The target is an acylphosphatase from Archaea, and the sequence may be one domain of a longer protein: MPAVKITVHGIVQGVGYRALVAEIAKQFGIKGYIENMPDGSVEILAIGKKSKIEEFLKLINVDTKHGPQVHKIDSHAEEETDSYDTFEIS
The binder is a nanobody, numbered straight along its chain, and this is its starting sequence: QVQLVETGGGLVQAGGSLRLSCAASGSTFSIVLMGWFRQAPGKEREFVATIYIRRGKTYYADSVKGRFTISRDNGKNMVYLQMHSLKPEDTAIYYCAALTLDEDDGGIAFAYWGQGTQVTVSS

The two are predicted to dock like this:
Amino acid sequence: MPAVKITVHGIVQGVGYRALVAEIAKQFGIKGYIENMPDGSVEILAIGKKSKIEEFLKLINVDTKHGPQVHKIDSHAEEETDSYDTFEIS
Amino acid sequence: QVQLVETGGGLVQAGGSLRLSCAASGSTFSIVLMGWFRQAPGKEREFVATIYIRRGKTYYADSVKGRFTISRDNGKNMVYLQMHSLKPEDTAIYYCAALTLDEDDGGIAFAYWGQGTQVTVSS
């Protein structure tokens, strides 16, 4: 399966961002994980069909008043994998 | 809990216009974004457009950019999809969707879907 590593910068920790992304991943059949990083960013491994990953990338650019606020998203292709059966919050 | 009801679908000639509406009811204060998806016969459901409720930021699928406009009426919990320059390839069932986020620490998110409204574009 195609895989993309994503780094999300902004107000994205402690604001429900991981929960919101996990729900989006469920709706689009995206597998992998989401994890808070020590520098305040969030790391996502997204595994799925290329077209679904592209839609996923558009939707995780969240901007709310009192919750998640995404400032920048970086991504790059990863080695294809089938290592995940679900989308995990770490 | 959120309920979504779509209206405004129908039959239209190619090149024509339609406006879809989605009314949200229930616990709507926790909605963080709303959007439109569509599903043509024999195809997977695909993203069309989304709008973030607070700042009104919008995103579109490449196939509809420049032809479709998503907008909202915050006072009435309404989201609209204005469709112009319709093509036979736009024929699908159009679904309204909403994502909610419980604003408690850690958060709980849910996705809600409407029943869908048929759009048919004749050539």

Acylphosphatases are small enzymes that split acyl phosphates. The nanobody sits across two of the target's helices and the loops beside them. Its third loop (CDR3) lies near L20, E23 and Q27 on one helix and near G16 and P68 in neighboring loops. Its second loop (CDR2) covers the stretch from L59 to K65, where greasy, polar and charged residues alternate. Its framework meets the other helix: E44 forms salt bridges with K49 and K52, D62 pairs with K58, and F47 lies against E55 and K58. All structures and outcomes here are computed, with each predicted complex judged at its binding interface, and nothing has been measured.

Each trial changes the current lead, which is the best design so far. As you read, try to guess each outcome from the chemistry before it is given.

Trial 1 makes the swap L101→P in CDR3 of the starting design. L101 is a greasy side chain resting on the target's G16 and P68. Our model estimates that L101→P greatly diminishes binding, so the starting design remains the current lead. P101 cannot be placed with confidence. Proline is also nonpolar, but it is smaller and stiffens the backbone, which may be why it cannot replace leucine here.

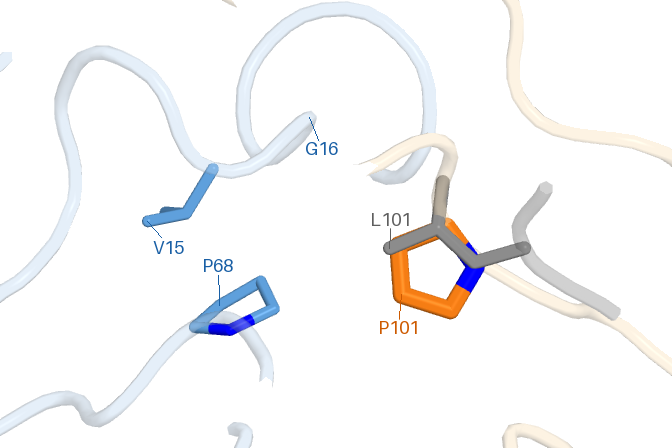
L101→P beside the target's V15, G16 and P68, with the old side chain in gray, the new one in orange and the target in blue. These views use one predicted model apiece and draw its polar contacts as dashes; the text goes by what most predictions agree on, which may be fewer bonds.

Trial 2 turns to CDR2 with R54→Y. R54 lies against the target's K65, so two positive side chains are neighbors. What R54→Y does to predicted binding is strengthen it by a large margin, and the variant becomes the current lead. Y54 now touches D63, T64 and K65, and the binder's K57 gains contact with D63. A likely reason is that tyrosine offers a broad aromatic surface without adding positive charge next to a lysine.

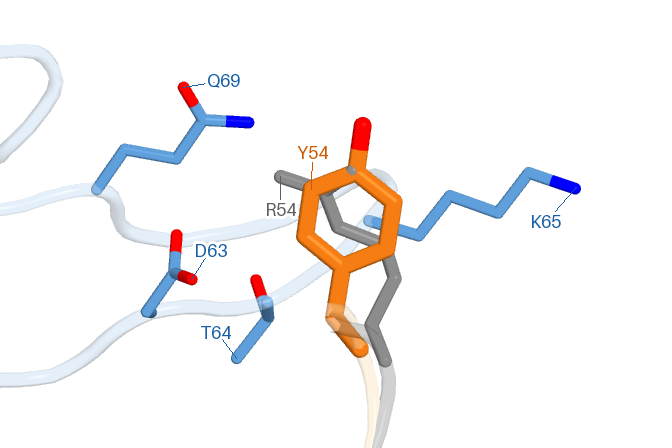
R54→Y with the target's D63, T64, K65 and Q69.

Trial 3 combines Y59→S/L101→N/A109→K. In the current lead, Y59 hydrogen-bonds to and lies against N61, L101 covers G16, L20 and P68, and A109 sits on L20 and E23. Binding-wise, the Y59→S/L101→N/A109→K variant is predicted to be badly impaired, and the current lead stays. S59 shifts to K58, N101 holds no steady contact, and K109 only grazes E23. The loss of greasy surface around L20 probably hurts, though the trial cannot divide the blame among the three swaps.

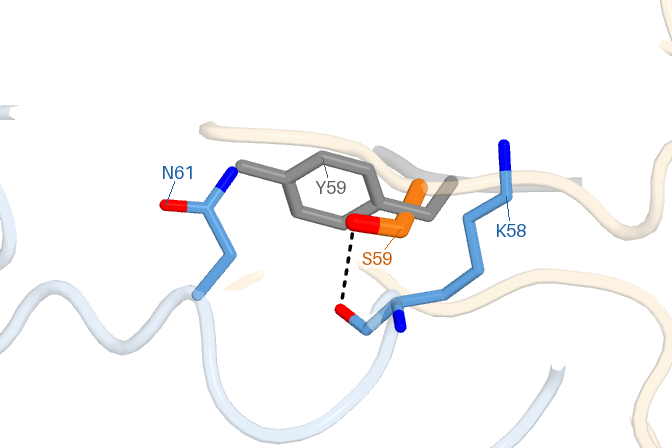
Y59→S with the target's K58 and N61.

Trial 4 makes Y52→I/Y54→R/A111→V. Y52 hydrogen-bonds to the backbone of L59 and touches N61, V62 and D63. Y54 covers D63, T64 and K65, while A111 sits on E23 and Q27 and makes a backbone hydrogen bond to E23. Incorporating Y52→I/Y54→R/A111→V is expected to reduce affinity sharply, so the current lead is kept. I52 barely reaches its old neighbors, and V111 keeps only Q27. R54 gains a salt bridge with D63, yet the set still loses. Isoleucine cannot hydrogen-bond through its side chain, which may be part of the cost.

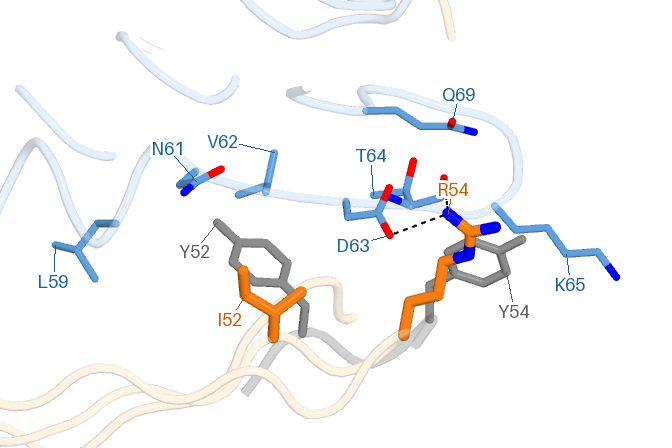
Y54→R and Y52→I with the target's L59, N61, V62, D63, T64, K65 and Q69.

Trial 5 tests A109→M alone. A109 is a small residue touching the target's L20 and E23. In the presence of A109→M, predicted binding to the target appears much diminished, and the current lead stands. The model finds no reliable position for M109. The added length is the likely problem, since methionine is as greasy as this spot could ask for but far bulkier than alanine.

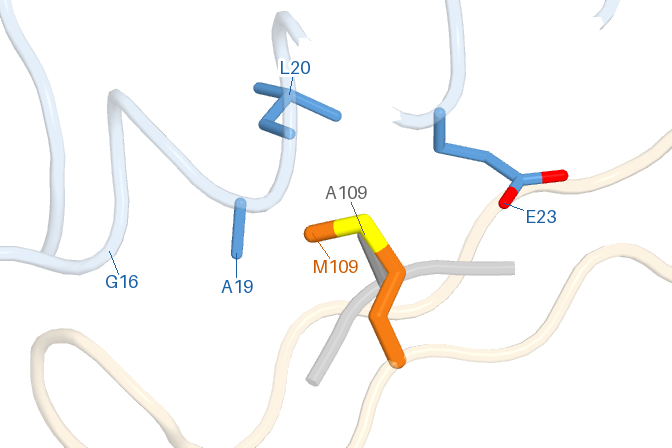
A109→M with the target's G16, A19, L20 and E23.

Trial 6 returns to CDR3 with L101→K, replacing the leucine that covers G16, L20 and P68. Our model estimates that L101→K strongly diminishes binding, and the current lead does not change. K101 still touches all three residues, and Y52 even adds a hydrogen bond to the backbone of N61, while V32 lets go of L20. The contacts alone therefore do not explain the size of the drop. Placing a charge against a largely nonpolar patch is a plausible cause.

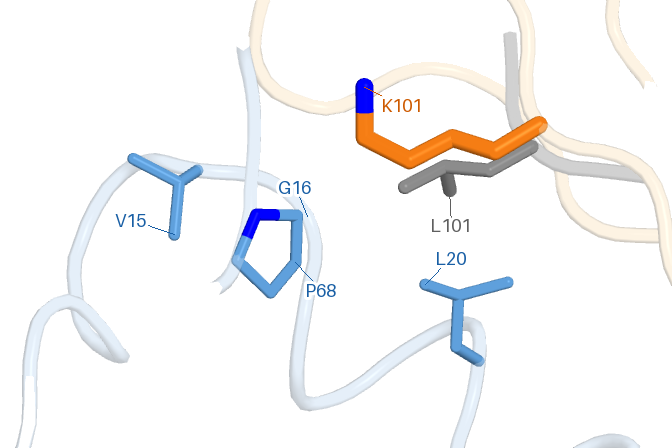
L101→K with the target's V15, G16, L20 and P68.

Trial 7 makes K57→I in CDR2. K57 lies against the target's D63, a pairing of opposite charges, though without a salt bridge in the model. What K57→I does to predicted binding is leave it about as it is, so the current lead carries on. I57 still touches D63, and the framework's E44 now touches K49. Contact without a salt bridge may be worth little here, which would explain why losing the charge costs nothing clear.

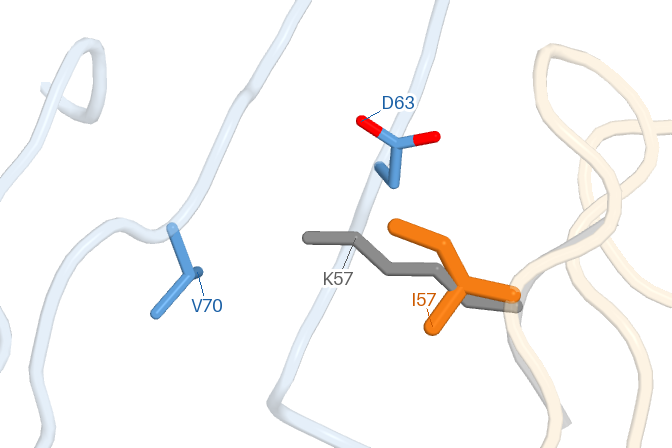
K57→I with the target's D63 and V70.

Trial 8 makes Y54→G/A109→Y/F110→Y. Y54 covers D63, T64 and K65, A109 touches L20 and E23, and F110 only grazes E23. Binding-wise, the Y54→G/A109→Y/F110→Y variant is predicted to be severely impaired, and the current lead remains. None of the three new residues can be placed with confidence. Glycine removes a large side chain while tyrosine adds bulk at 109, so either could contribute, and the trial does not separate them.

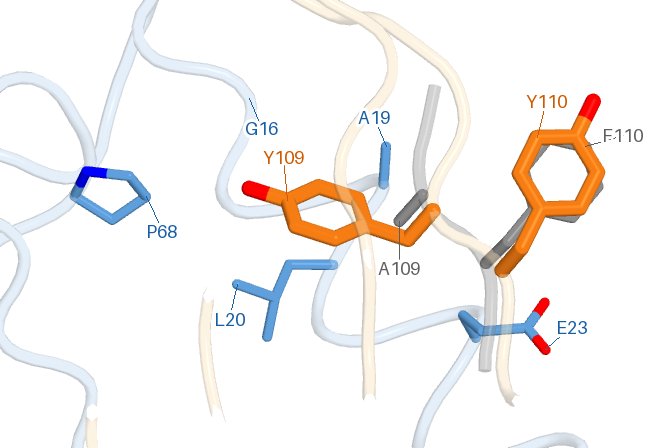
A109→Y and F110→Y with the target's G16, A19, L20, E23 and P68.

Trial 9 takes one of those swaps, Y54→G, by itself. It again removes the ring that covers D63, T64 and K65. Incorporating Y54→G is predicted to reduce affinity, plainly but less drastically than the previous set did, and the current lead holds. G54 makes no steady contact, and although R55 now touches D63, L101 loses L20 and A109 loses E23. The simplest inference is that glycine has no side chain to fill the space.

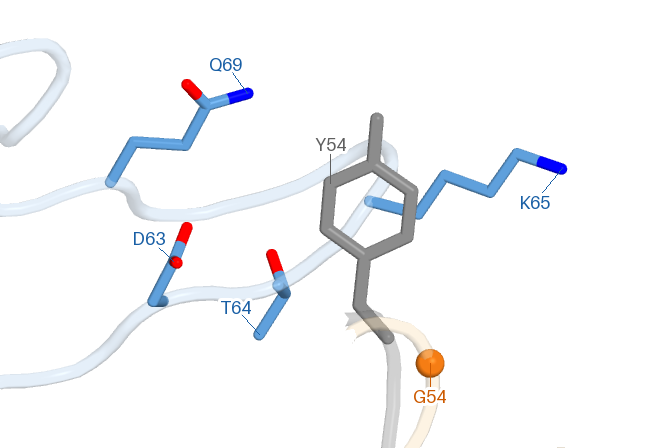
Y54→G with the target's D63, T64, K65 and Q69.

Trial 10 makes Y52→Q. Y52 hydrogen-bonds to the backbone of L59 and touches N61, V62 and D63. In the presence of Y52→Q, predicted binding to the target appears enhanced, and this variant becomes the current lead. Q52 hydrogen-bonds to the backbone of N61 and D63 and still touches V62. E103 gains G67, while V32 loses L20 and K57 loses D63. A compact polar side chain seems to suit this exposed run of backbone.

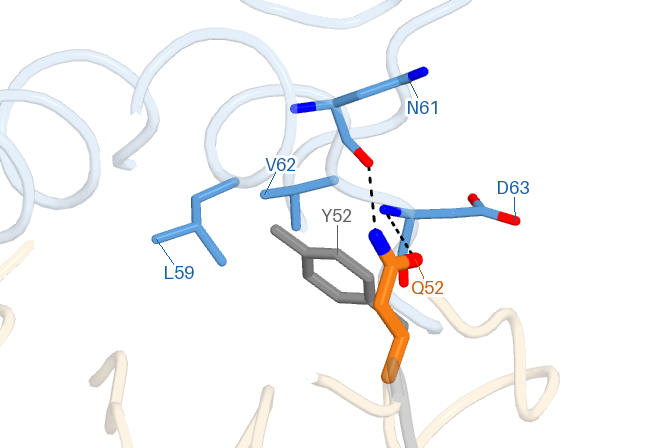
Y52→Q with the target's L59, N61, V62 and D63.

Trial 11 makes A111→L in CDR3. A111 touches E23 and Q27, and its backbone hydrogen-bonds to E23. Our model estimates that A111→L does not change binding appreciably, so the current lead stays. L111 keeps every one of those contacts, while nearby L99 loses E23. The larger greasy side chain appears to be accommodated without bringing a clear gain.

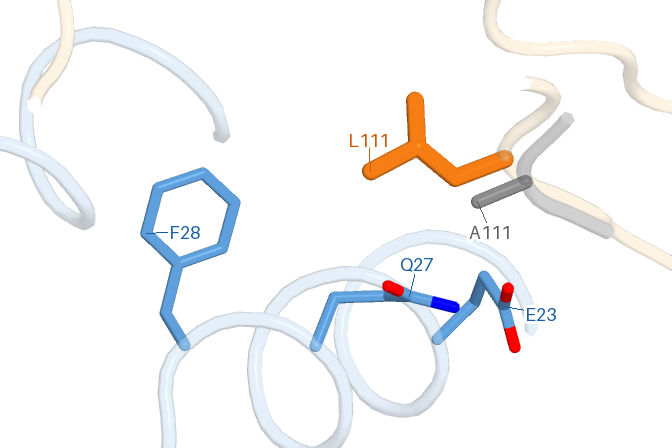
A111→L with the target's E23, Q27 and F28.

Trial 12 makes Y59→E. Y59 hydrogen-bonds to N61 and lies against it. What Y59→E does to predicted binding is leave it roughly as is, and the current lead is unchanged. E59 gives up N61 and lies against K58 instead. Proximity of opposite charges may make up for the lost tyrosine contacts.

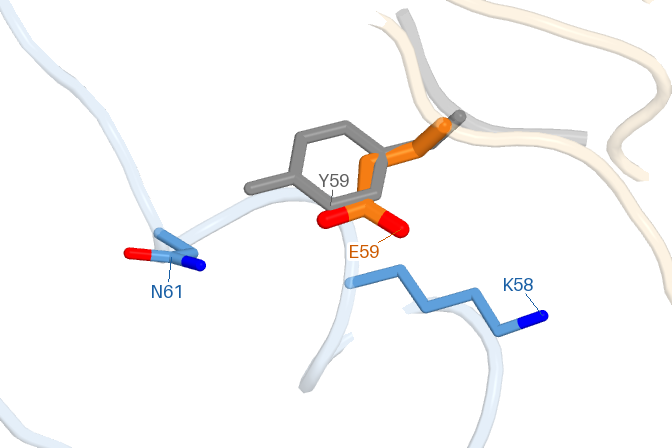
Y59→E with the target's K58 and N61.

Trial 13 makes L33→F/Y54→L/Y59→W. L33 barely reaches L59, Y54 covers D63, T64 and K65, and Y59 holds N61. Binding-wise, the L33→F/Y54→L/Y59→W variant is predicted to be heavily impaired, and the current lead stays. F33 gains L59 and V62, L54 keeps all three of tyrosine's neighbors, and W59 moves to K58 and L59. Elsewhere, R45 and Y60 lose their backbone hydrogen bonds to K52 and K58. The added bulk may disturb the framework's fit, but the trial cannot say which swap is responsible.

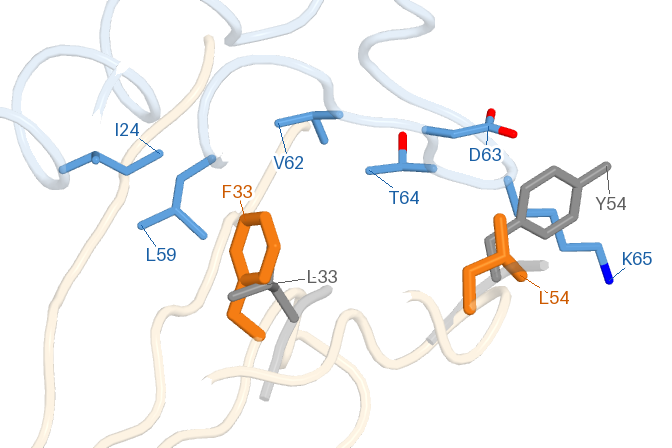
Y54→L and L33→F with the target's I24, L59, V62, D63, T64 and K65.

Trial 14 makes Q52→N/Y59→E/A111→L. Q52 hydrogen-bonds to the backbone of N61 and D63 and touches V62, Y59 holds N61, and A111 sits on E23 and Q27. Incorporating Q52→N/Y59→E/A111→L is expected to boost affinity, and the variant becomes the current lead. N52 keeps V62 and the backbone of D63, E59 touches K58 and hydrogen-bonds to N61, and L111 adds F28. K57 also gains N61. Since Y59→E and A111→L are each about neutral alone, the gain may come from Q52→N or from the combination.

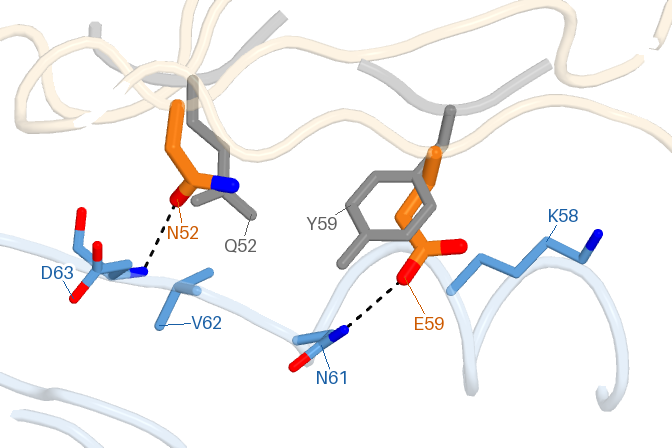
Q52→N and Y59→E with the target's K58, N61, V62 and D63.

Trial 15 makes L33→I/L101→I/I108→R. L33 barely reaches L59, L101 covers G16, L20 and P68, and I108 grazes A19. In the presence of L33→I/L101→I/I108→R, predicted binding to the target appears diminished, and the current lead is kept. I33 gains V62, I101 loses G16, and R108 finds no steady partner. L111 also loses F28, and W113 loses both Q27 and F28. Weaker greasy contact in CDR3 fits the result, but no single swap can be blamed.

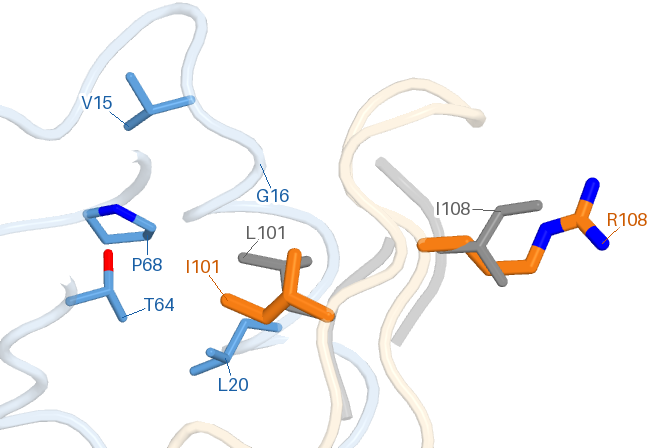
L101→I and I108→R with the target's V15, G16, L20, T64 and P68.

Trial 16 makes R55→H, replacing an arginine that forms a salt bridge with D63. Our model estimates that R55→H leaves binding about the same, so the current lead stays. H55 hydrogen-bonds to D63 and lies against it, while N52 loses V62 and K57 loses N61. Histidine is still a polar partner for D63, which may be enough.

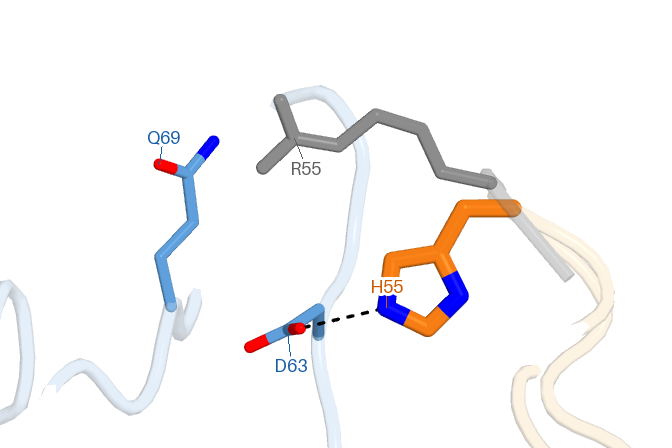
R55→H with the target's D63 and Q69.

Trial 17 makes L33→R/L101→E/G107→S. L33 barely reaches L59, L101 covers G16, L20 and P68, and G107 grazes G16 and A19. What L33→R/L101→E/G107→S does to predicted binding is weaken it severely, and the current lead stands. R33 gains hydrogen bonds to the backbone of K58, L59 and N61, but E101 only grazes T64 and P68, and L111 and W113 lose their hydrogen bonds to E23 and Q27. A charge at 101 in place of a greasy side chain is a likely contributor.

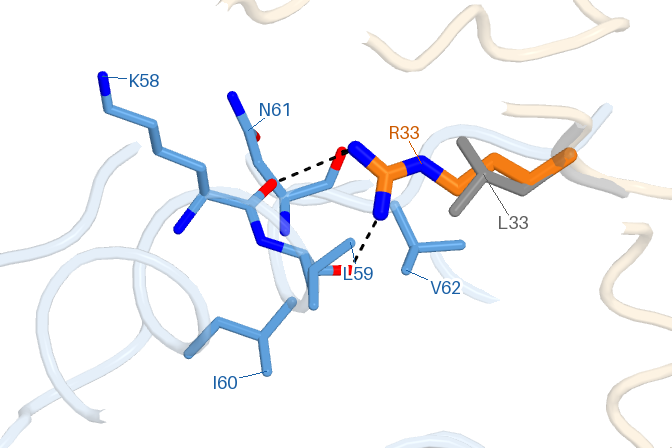
L33→R with the target's K58, L59, I60, N61 and V62.

The overall best is the design from trial 14, predicted to be far better than the start, from which it differs by Y52→N, R54→Y, Y59→E and A111→L: QVQLVETGGGLVQAGGSLRLSCAASGSTFSIVLMGWFRQAPGKEREFVATINIYRGKTEYADSVKGRFTISRDNGKNMVYLQMHSLKPEDTAIYYCAALTLDEDDGGIAFLYWGQGTQVTVSS

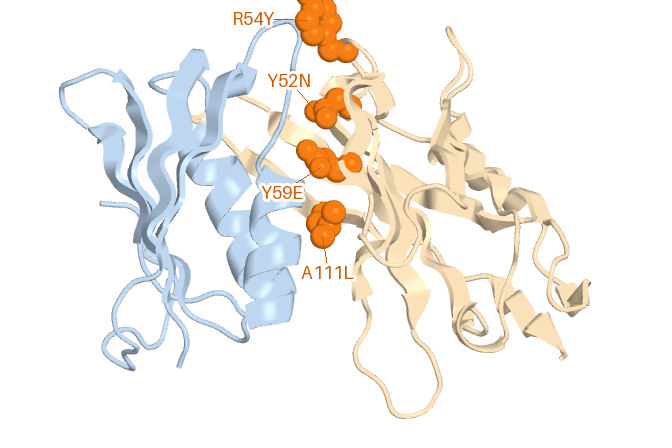
The whole final complex, with the target in pale blue, the binder in pale orange and the side chains that differ from the start as orange spheres.

What does this target want from a binder? The predictions favor a tyrosine at 54, over D63, T64 and K65. Arginine, the starting residue, is much weaker and glycine is worse, while leucine appears only in a failed set. At 52 they favor a compact polar residue that hydrogen-bonds to the loop backbone: glutamine helps alone, and asparagine belongs to a set that improves further.

In CDR3, position 101 calls for leucine against G16, L20 and P68. Proline and lysine each fail alone, and asparagine, isoleucine and glutamate all sit in losing sets. Position 109 favors small alanine: methionine fails alone, and lysine and tyrosine occur only in losing sets. Position 111 accepts leucine beside E23, Q27 and F28.

Other positions are more forgiving. At 59, glutamate near K58 does about as well as tyrosine, 57 tolerates isoleucine, and 55 accepts histidine in place of arginine opposite D63. Nothing tried at 33 comes from a winning set, but none of those swaps is tested alone. The framework contacts, with E44 and D62 facing lysines and F37 and F47 on greasier ground, are never varied, so keeping them is a sensible default rather than a tested lesson. Above all, the predictions favor avoiding charge at 101 and bulk at 109, and they warn that keeping a contact does not guarantee keeping predicted affinity.